The starting design is a helical minibinder of 89 residues, set against a DUF2653 family protein from the Bacillus subtilis group.

Starting design: NSLAEALRKGGGYEGISQSELKSLVKEEMGKGVARKVNRIFEKYPDEKSDVFKELARLIAEYIAADGNEKKRNAAAEKLQALIVRELNN

Target: MRLLLNEQEVINGICVGTAKRYIEEPENVDVDSVTYSRSEGFTAKASCNGTFGLMELVTQREIEEGIKQFLHDYHCFRPDLIELELKFHKKDGVFAEVSVNE

Computed backbone of the complex, before any changes:
């Protein structure tokens, strides 16, 4: 099965993963940016209310883990069955192609 | 808070009680951090425990670093790591 996650859904995944990492709620996470570079891949910058307000770098691995956690928490997918690929289009921004292996 | 001012002026931070730290955290560090620090105080109420001493030292270090962004952020990183370590156990 394949799913497409739009930019907001990718951001929701980043919020879930970051909140879990810092023992916060996803609504307290502020994602400042999501960027792509050839050298680092996809990265994000995020901060959490209820912490020291430090701007944290979110690596591609951490973005992907956050998306899997979001899909698990809100859509009951098993994270170990999820394969995902982050992509960028100028018109669409960042999005994720998700394959759930049966 | 007179303790916060003393720390900023380079005063000592040894022997700070739990009640003094709670007041300091409440006034200087925001509600979200204060809640998490208070959970650690509940877990480690003994002021002689290594975790309490480490927490006390890092709080004092953070307050003392007022006006020095590099030192404050370094203390904040250590505090954040301690909080995550202790509240995930």
């Amino acid at each position: 099965m394949r799913l497409l996650l739009n930019e907001q859904e990718v951001i929701n995944g980043i919020c879930v993963g970051t909140a879990k990492r810092y023992i916060e709620e996803p609504e307290n996470v502020d994602v400042d940016s999501v960027t792509y570079s050839r050298s680092e891949g996809f990265t994000a910058k995020a901060s959490c209310n209820g912490t020291f307000g430090l701007m944290e770098l979110v690596t591609q691995r951490e973005i992907e883990e956050g998306i899997k956690q979001f899909l698990h928490d809100y859509h009951c997918f098993r994270p170990d069955l999820i394969e995902l690929e982050l992509k960028f289009h100028k018109k669409d921004g960042v999005f994720a192609e998700v394959s759930v292996n049966e | 808070n007179s303790l916060a001012e003393a720390l900023r002026k380079g005063g000592g931070y040894e022997g700070i009680s739990q009640s003094e730290l709670k007041s300091l955290v409440k006034e200087e560090m925001g509600k979200g951090v204060a809640r998490k620090v208070n959970r650690i105080f509940e877990k480690y109420p003994d002021e002689k425990s290594d975790v309490f001493k480490e927490l006390a030292r890092l709080i004092a270090e953070y307050i003392a670093a007022d006006g020095n962004e590099k030192k404050r952020n370094a203390a904040a990183e250590k505090l954040q790591a301690l909080i995550v370590r202790e509240l995930n156990n």

The binder's Met29, Val33, Tyr62, Ala76, Leu79 and Gln80 gather around Phe52, on a target loop. Binder helix 5 also lies against the target's Leu54, Tyr22 and Ile23, while helix 3 reaches Gly50, Thr51 and the stretch from Tyr22 to Glu24. All structures and outcomes here are computed, not measured.

Round 1 makes the edit E77R in helix 5, where the glutamate rests against Leu54 on a target strand. The variant is predicted to be affinity-enhancing and becomes the best design so far. Arg77 touches the same leucine, so packing does not explain the gain, but a positive charge may suit the target's nearby Glu56.

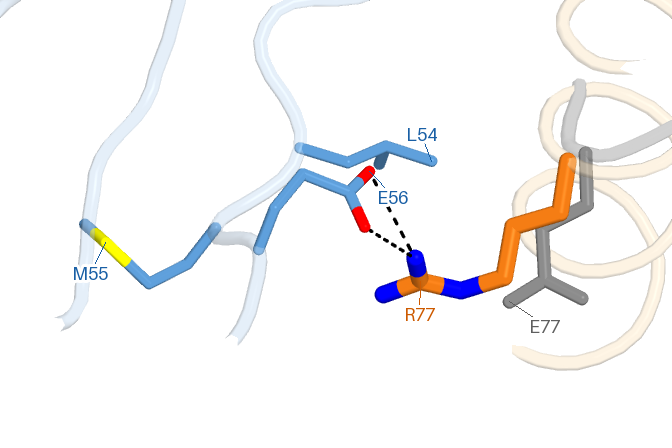
E77R beside target Leu54, Met55 and Glu56, with the old side chain gray, the new one orange and target residues blue. Throughout, dashed lines are the polar contacts of just the one model drawn; the text goes by what most predictions agree on, which may be fewer bonds.

Round 2 combines G32A, V33A, A76R and L87I. On the target, Gly32 grazes Gly50, Val33 meets Thr51 and Phe52, Ala76 meets Phe52, and Leu87 meets Ile23. Modeling suggests much looser binding than for the best design so far, and the edits are dropped. The variant cannot be placed reliably. Crowding by arginine or lost nonpolar packing could be responsible, but no edit is isolated.

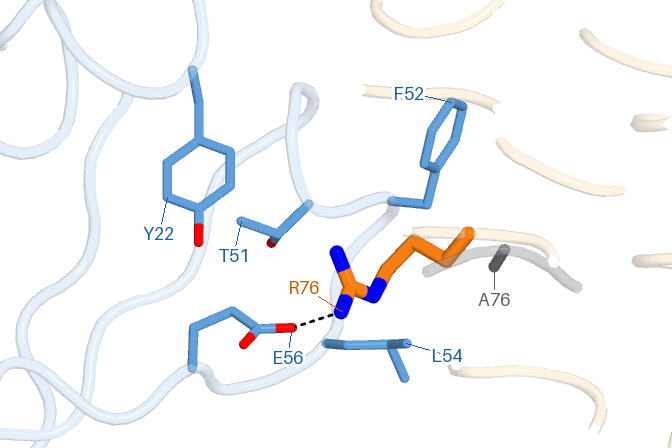
A76R with target Tyr22, Thr51, Phe52, Leu54 and Glu56.

Round 3 tries K36Y in helix 3. The lysine lies against the target's Ile23 and Glu24, forms a salt bridge with Glu24 and hydrogen-bonds to the Gly50 backbone. The computed binding call is a large loss, so lysine stays. No dependable binding arrangement emerges. With its present neighbors, tyrosine may be unable to make up for the lysine's polar contacts.

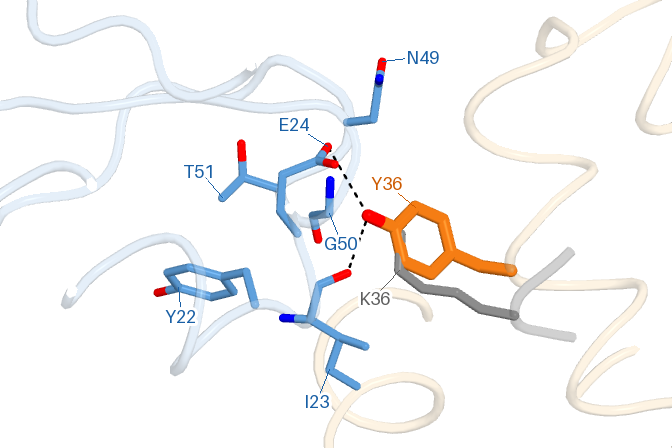
K36Y with target Tyr22, Ile23, Glu24, Asn49, Gly50 and Thr51.

Round 4 makes I83M in helix 5, where isoleucine only brushes the target's Ile23. With this edit introduced, predicted affinity rises, and it is kept. Met83 reaches the target's Phe52, plausibly because its unbranched chain extends farther. The binder's Lys36 also trades Glu24 and Gly50 for Thr51 and the backbones of Tyr22 and Ile23, and its Arg35 loses a salt bridge to Glu24, so the effect may not be purely local.

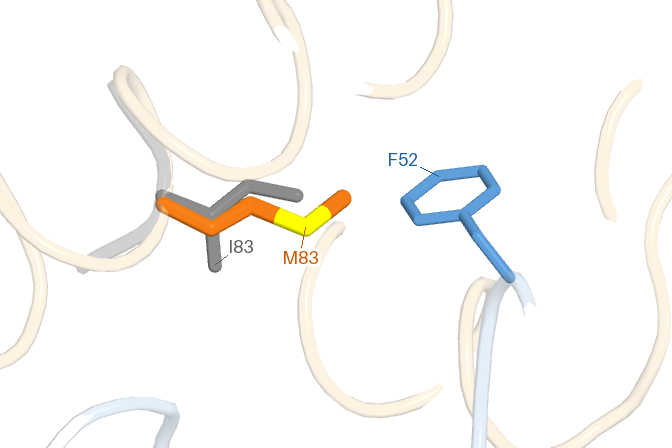
I83M with target Phe52.

Round 5 tries G32Y in helix 3, where glycine makes only glancing contact with the target's Gly50 and Thr51. For this variant, modeled affinity improves, and the edit carries forward. Tyr32 lies against Gly50. A glycine leaves the target's backbone exposed, which probably gives the ring a surface to cover.

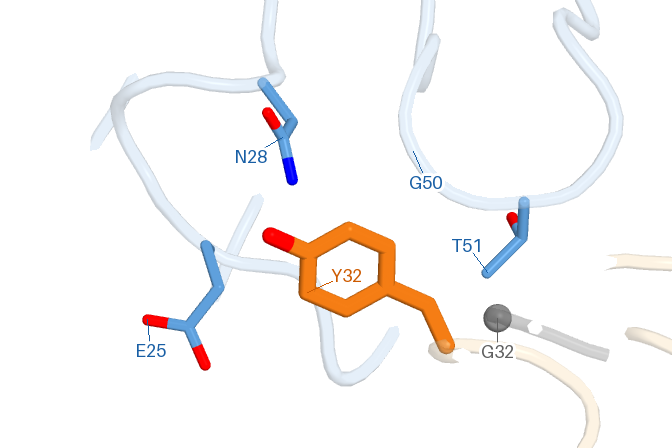
G32Y with target Glu25, Asn28, Gly50 and Thr51.

Round 6 combines K36R, Y62R, V84M and L87I. Lys36 bonds to the target backbone at Tyr22 and Ile23, while Tyr62, Val84 and Leu87 touch Phe52, Tyr22 and Ile23, respectively. Built into the best design so far, the edits are predicted to loosen binding greatly and are discarded. The binder's placement becomes uncertain. A charge beside Phe52 is one possible cause among the four changes.

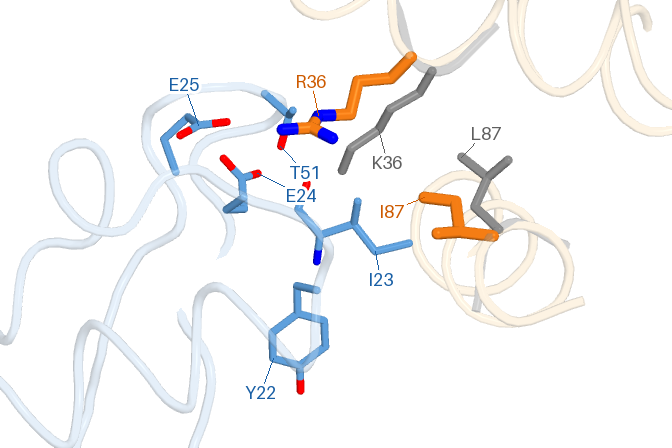
K36R and L87I, overlaid on the earlier design's pose, with target Tyr22, Ile23, Glu24, Glu25 and Thr51.

Round 7 makes Y62F, removing the hydroxyl from a helix 4 ring that touches the target's Phe52. The variant is predicted to be affinity-preserving and is not adopted. Phe62 makes the same contact, suggesting that the hydroxyl adds little.

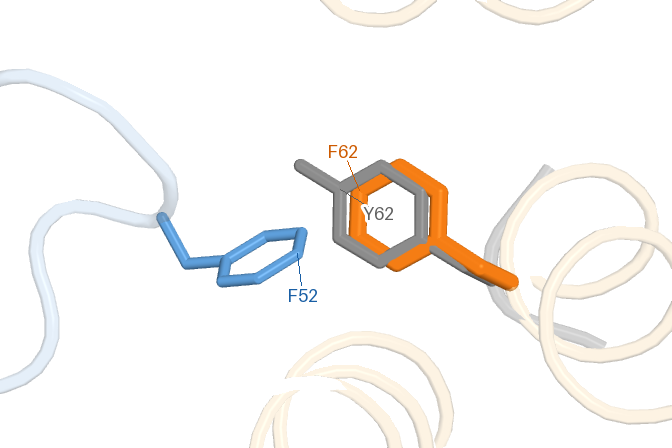
Y62F with target Phe52.

Round 8 tries L87V in helix 5, where leucine rests on the target's Ile23. The modeled complex suggests much looser binding, so leucine stays. Val87 still touches Ile23, and the contacts alone do not explain so large a loss. The shorter, beta-branched side chain may fit less snugly or suit the helix less well.

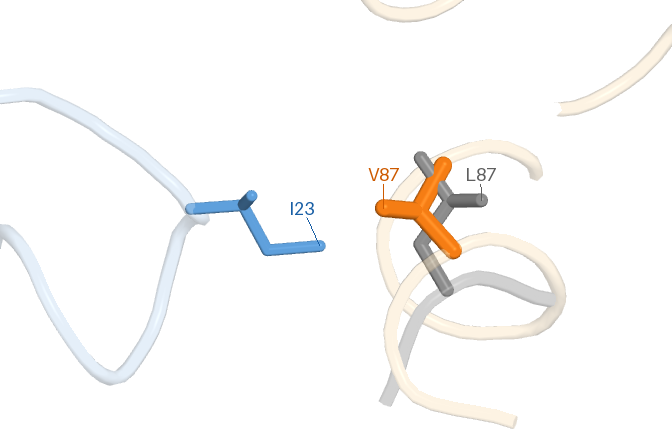
L87V with target Ile23.

Round 9 makes K26A in helix 2, where lysine has no lasting contact with the target. The computed binding call is no change, and the edit is set aside. Alanine makes no steady contact either, which probably explains the result.

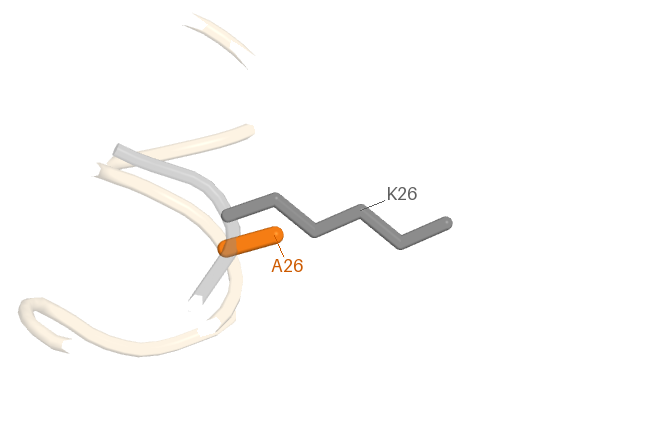
K26A, with no target residue near enough to draw.

Round 10 combines M29L, Y62W, A76E and R77K. Met29, Tyr62 and Ala76 surround the target's Phe52, and Ala76 also touches Leu54. Arg77 rests on Leu54 and by now also bonds to the Met55 backbone and pairs with Glu56. With these edits introduced, predicted affinity falls sharply, and none is kept. There is no trustworthy pose to inspect. Bulk or charge near Phe52 may be at fault, as may lysine's more limited hydrogen bonding.

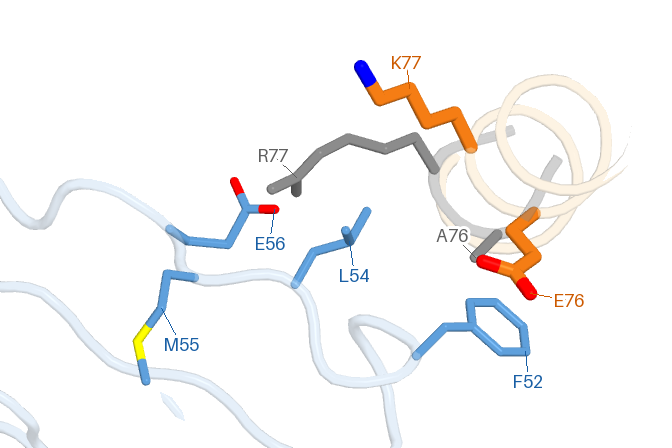
R77K and A76E with target Phe52, Leu54, Met55 and Glu56.

Round 11 brings M29Y, Y62V, A76Y and V84Y. The first three positions contact the target's Phe52, and Val84 contacts Tyr22. For this variant, modeled affinity declines steeply, and the edits are dropped. The model finds no convincing placement. Three new rings may overfill the interface while valine leaves a gap, though their effects cannot be separated.

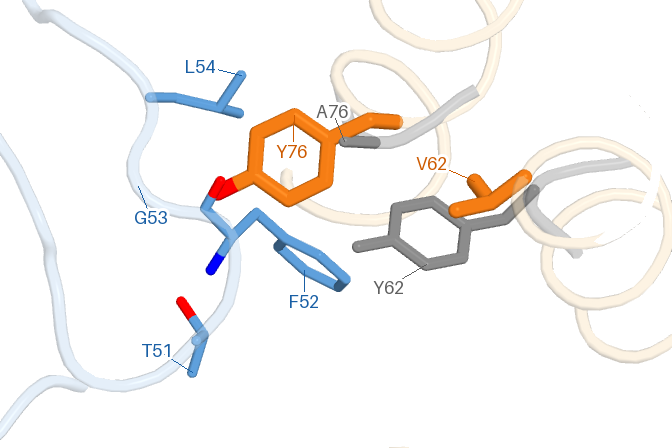
A76Y and Y62V, overlaid on the earlier design's pose, with target Thr51, Phe52, Gly53 and Leu54.

Round 12 tries V33D in helix 3, where valine sits against the target's Thr51 and Phe52. Placed in the best design so far, the edit is predicted to loosen binding greatly, so valine stays. Asp33 still touches Phe52 and hydrogen-bonds to both residues' backbones. Meanwhile the binder's Tyr32 slides from Gly50 to Asn49, and its Lys36 leaves Ile23 for Glu24 and Gly50. Burying a carboxylate probably costs more than the new bonds repay.

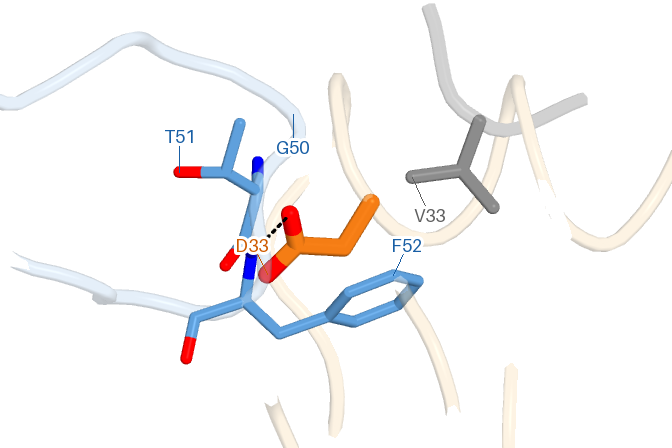
V33D with target Gly50, Thr51 and Phe52.

Round 13 pairs K36H with Y62F. Lys36 touches the target's Ile23 and bonds to the Tyr22 and Ile23 backbones, while Tyr62 touches Phe52. The variant is predicted to be affinity-enhancing, and both edits carry forward. His36 keeps both Ile23 interactions, Phe62 stays on Phe52, and the binder's Val84 now reaches Ile23. Since Y62F alone was neutral, histidine likely drives the gain, perhaps by letting the binder settle around Ile23.

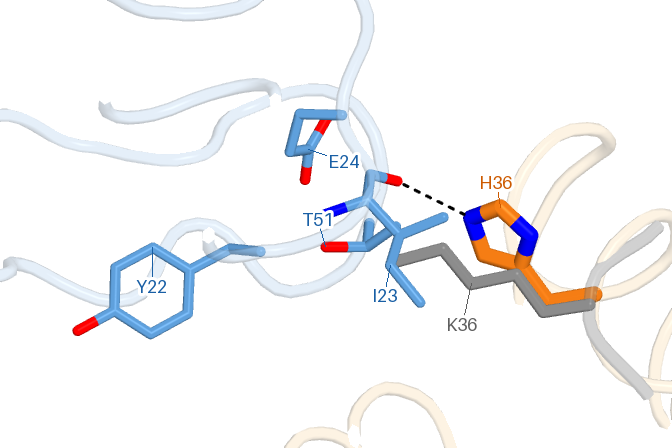
K36H with target Tyr22, Ile23, Glu24 and Thr51.

Round 14 makes R77L, replacing the arginine that engages the target's Leu54, Met55 backbone and Glu56. Modeling suggests far looser binding, so arginine stays. The variant has no well-defined pose. Leucine could supply nonpolar packing but neither the hydrogen bond nor the salt bridge, which is the likely shortfall.

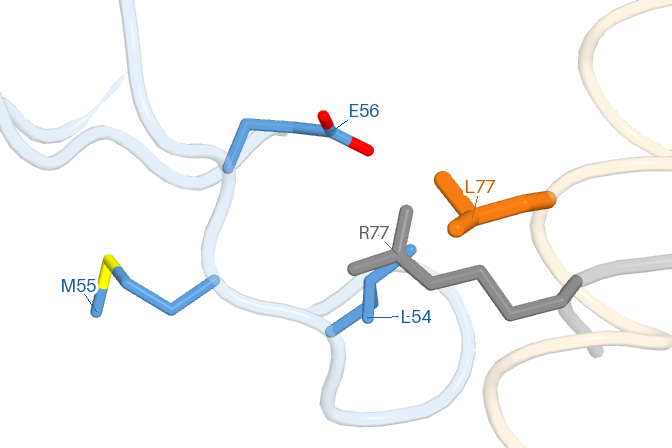
R77L with target Leu54, Met55 and Glu56.

Round 15 returns to K26A on the updated design, where the lysine still lacks a steady target partner. The computed binding call is no change, and the edit is not taken up. Ala26 likewise appears to lie outside the interface.

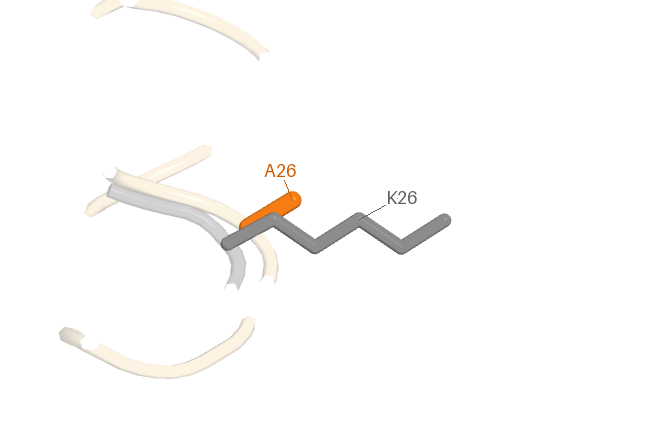
K26A, with no target residue within drawing range.

Round 16 tries N88Q in helix 5. The asparagine bonds to the target's Lys20 backbone and touches Ile23. With glutamine introduced, predicted affinity holds steady, and the best design so far stands. Gln88 bonds to the backbones of Lys20 and Arg21 but gives up Ile23, apparently an even trade.

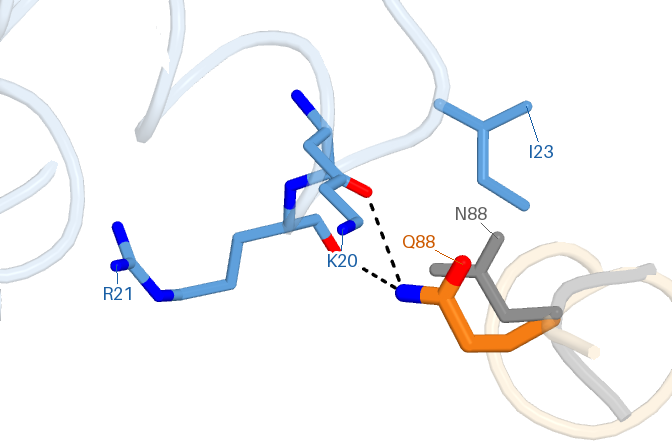
N88Q with target Lys20, Arg21 and Ile23.

Round 17 makes R35K in helix 3, where arginine now has no persistent target contact. For this variant, modeled affinity is about the same, and arginine remains. Lys35 just grazes the target's Glu25, probably too lightly to matter.

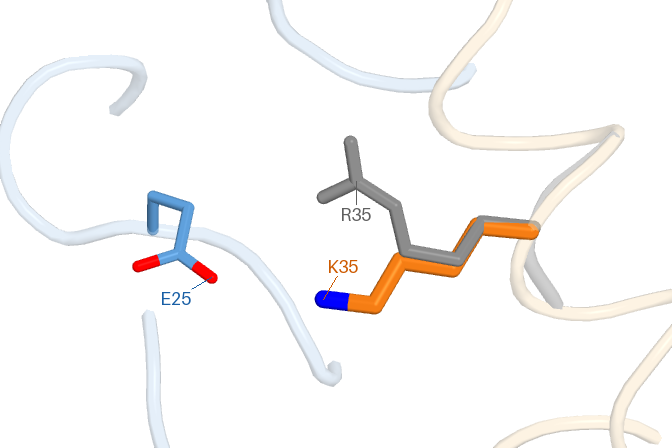
R35K with target Glu25.

Round 18 combines K26A, R35K, H36Y and N88Q. Lys26 and Arg35 lack steady partners, His36 touches the target's Ile23 and bonds to its backbone, and Asn88 contacts Lys20 and Ile23. Built into the best design so far, the edits are predicted to tighten binding, and all are kept.

Tyr36 lies against the target's Ile23 and Thr51 and hydrogen-bonds to Glu25 through both its backbone and side chain. Glu25 also gains a salt bridge from Lys35 and packing from Tyr32. Gln88 bonds to the Lys20 and Arg21 backbones, Met83 adds Ile23, and Gln80 leaves Phe52. The other three edits were neutral singly, which points to Tyr36, possibly in cooperation with Lys35. Tyrosine here fared badly in round 3, so its value seems to depend on the surrounding residues.

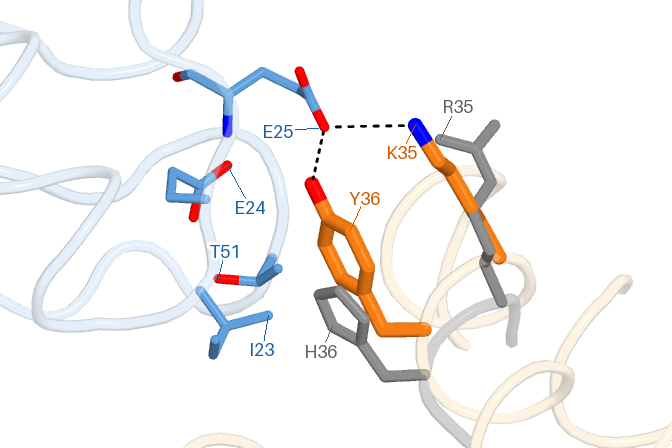
H36Y and R35K with target Ile23, Glu24, Glu25 and Thr51.

This design is the overall best and is predicted to bind far better than the start. It carries K26A, G32Y, R35K, K36Y, Y62F, E77R, I83M and N88Q.

Final design: NSLAEALRKGGGYEGISQSELKSLVAEEMGKYVAKYVNRIFEKYPDEKSDVFKELARLIAEFIAADGNEKKRNAAARKLQALMVRELQN

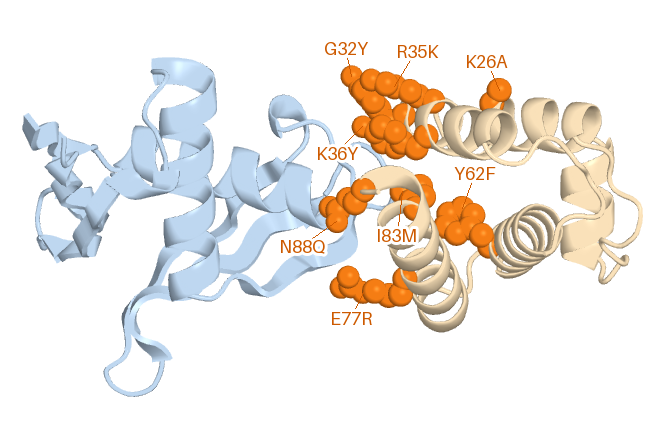
The final complex, with the target pale blue, the binder pale orange and side chains that differ from the start as orange spheres.

The predictions favor a nonpolar pocket for the target's Phe52, built from binder Met29, Val33, Ala76, Leu79, Met83 and either phenylalanine or tyrosine at 62. They favor a second nonpolar patch over the target's Tyr22 and Ile23, supplied by Val84 and Leu87. At the edges, they favor Arg77 reaching across the target's Leu54 to Glu56, and Tyr32 covering Gly50. Binder position 36 needs to combine packing on Ile23 with a hydrogen bond to the target backbone, and tyrosine does so in the final setting, beside Lys35 and facing Glu25.

The predictions argue against aspartate at binder position 33, valine at 87 and leucine at 77. They also disfavor adding bulk or charge around the target's Phe52, particularly at binder position 76, although that evidence comes only from combined edits.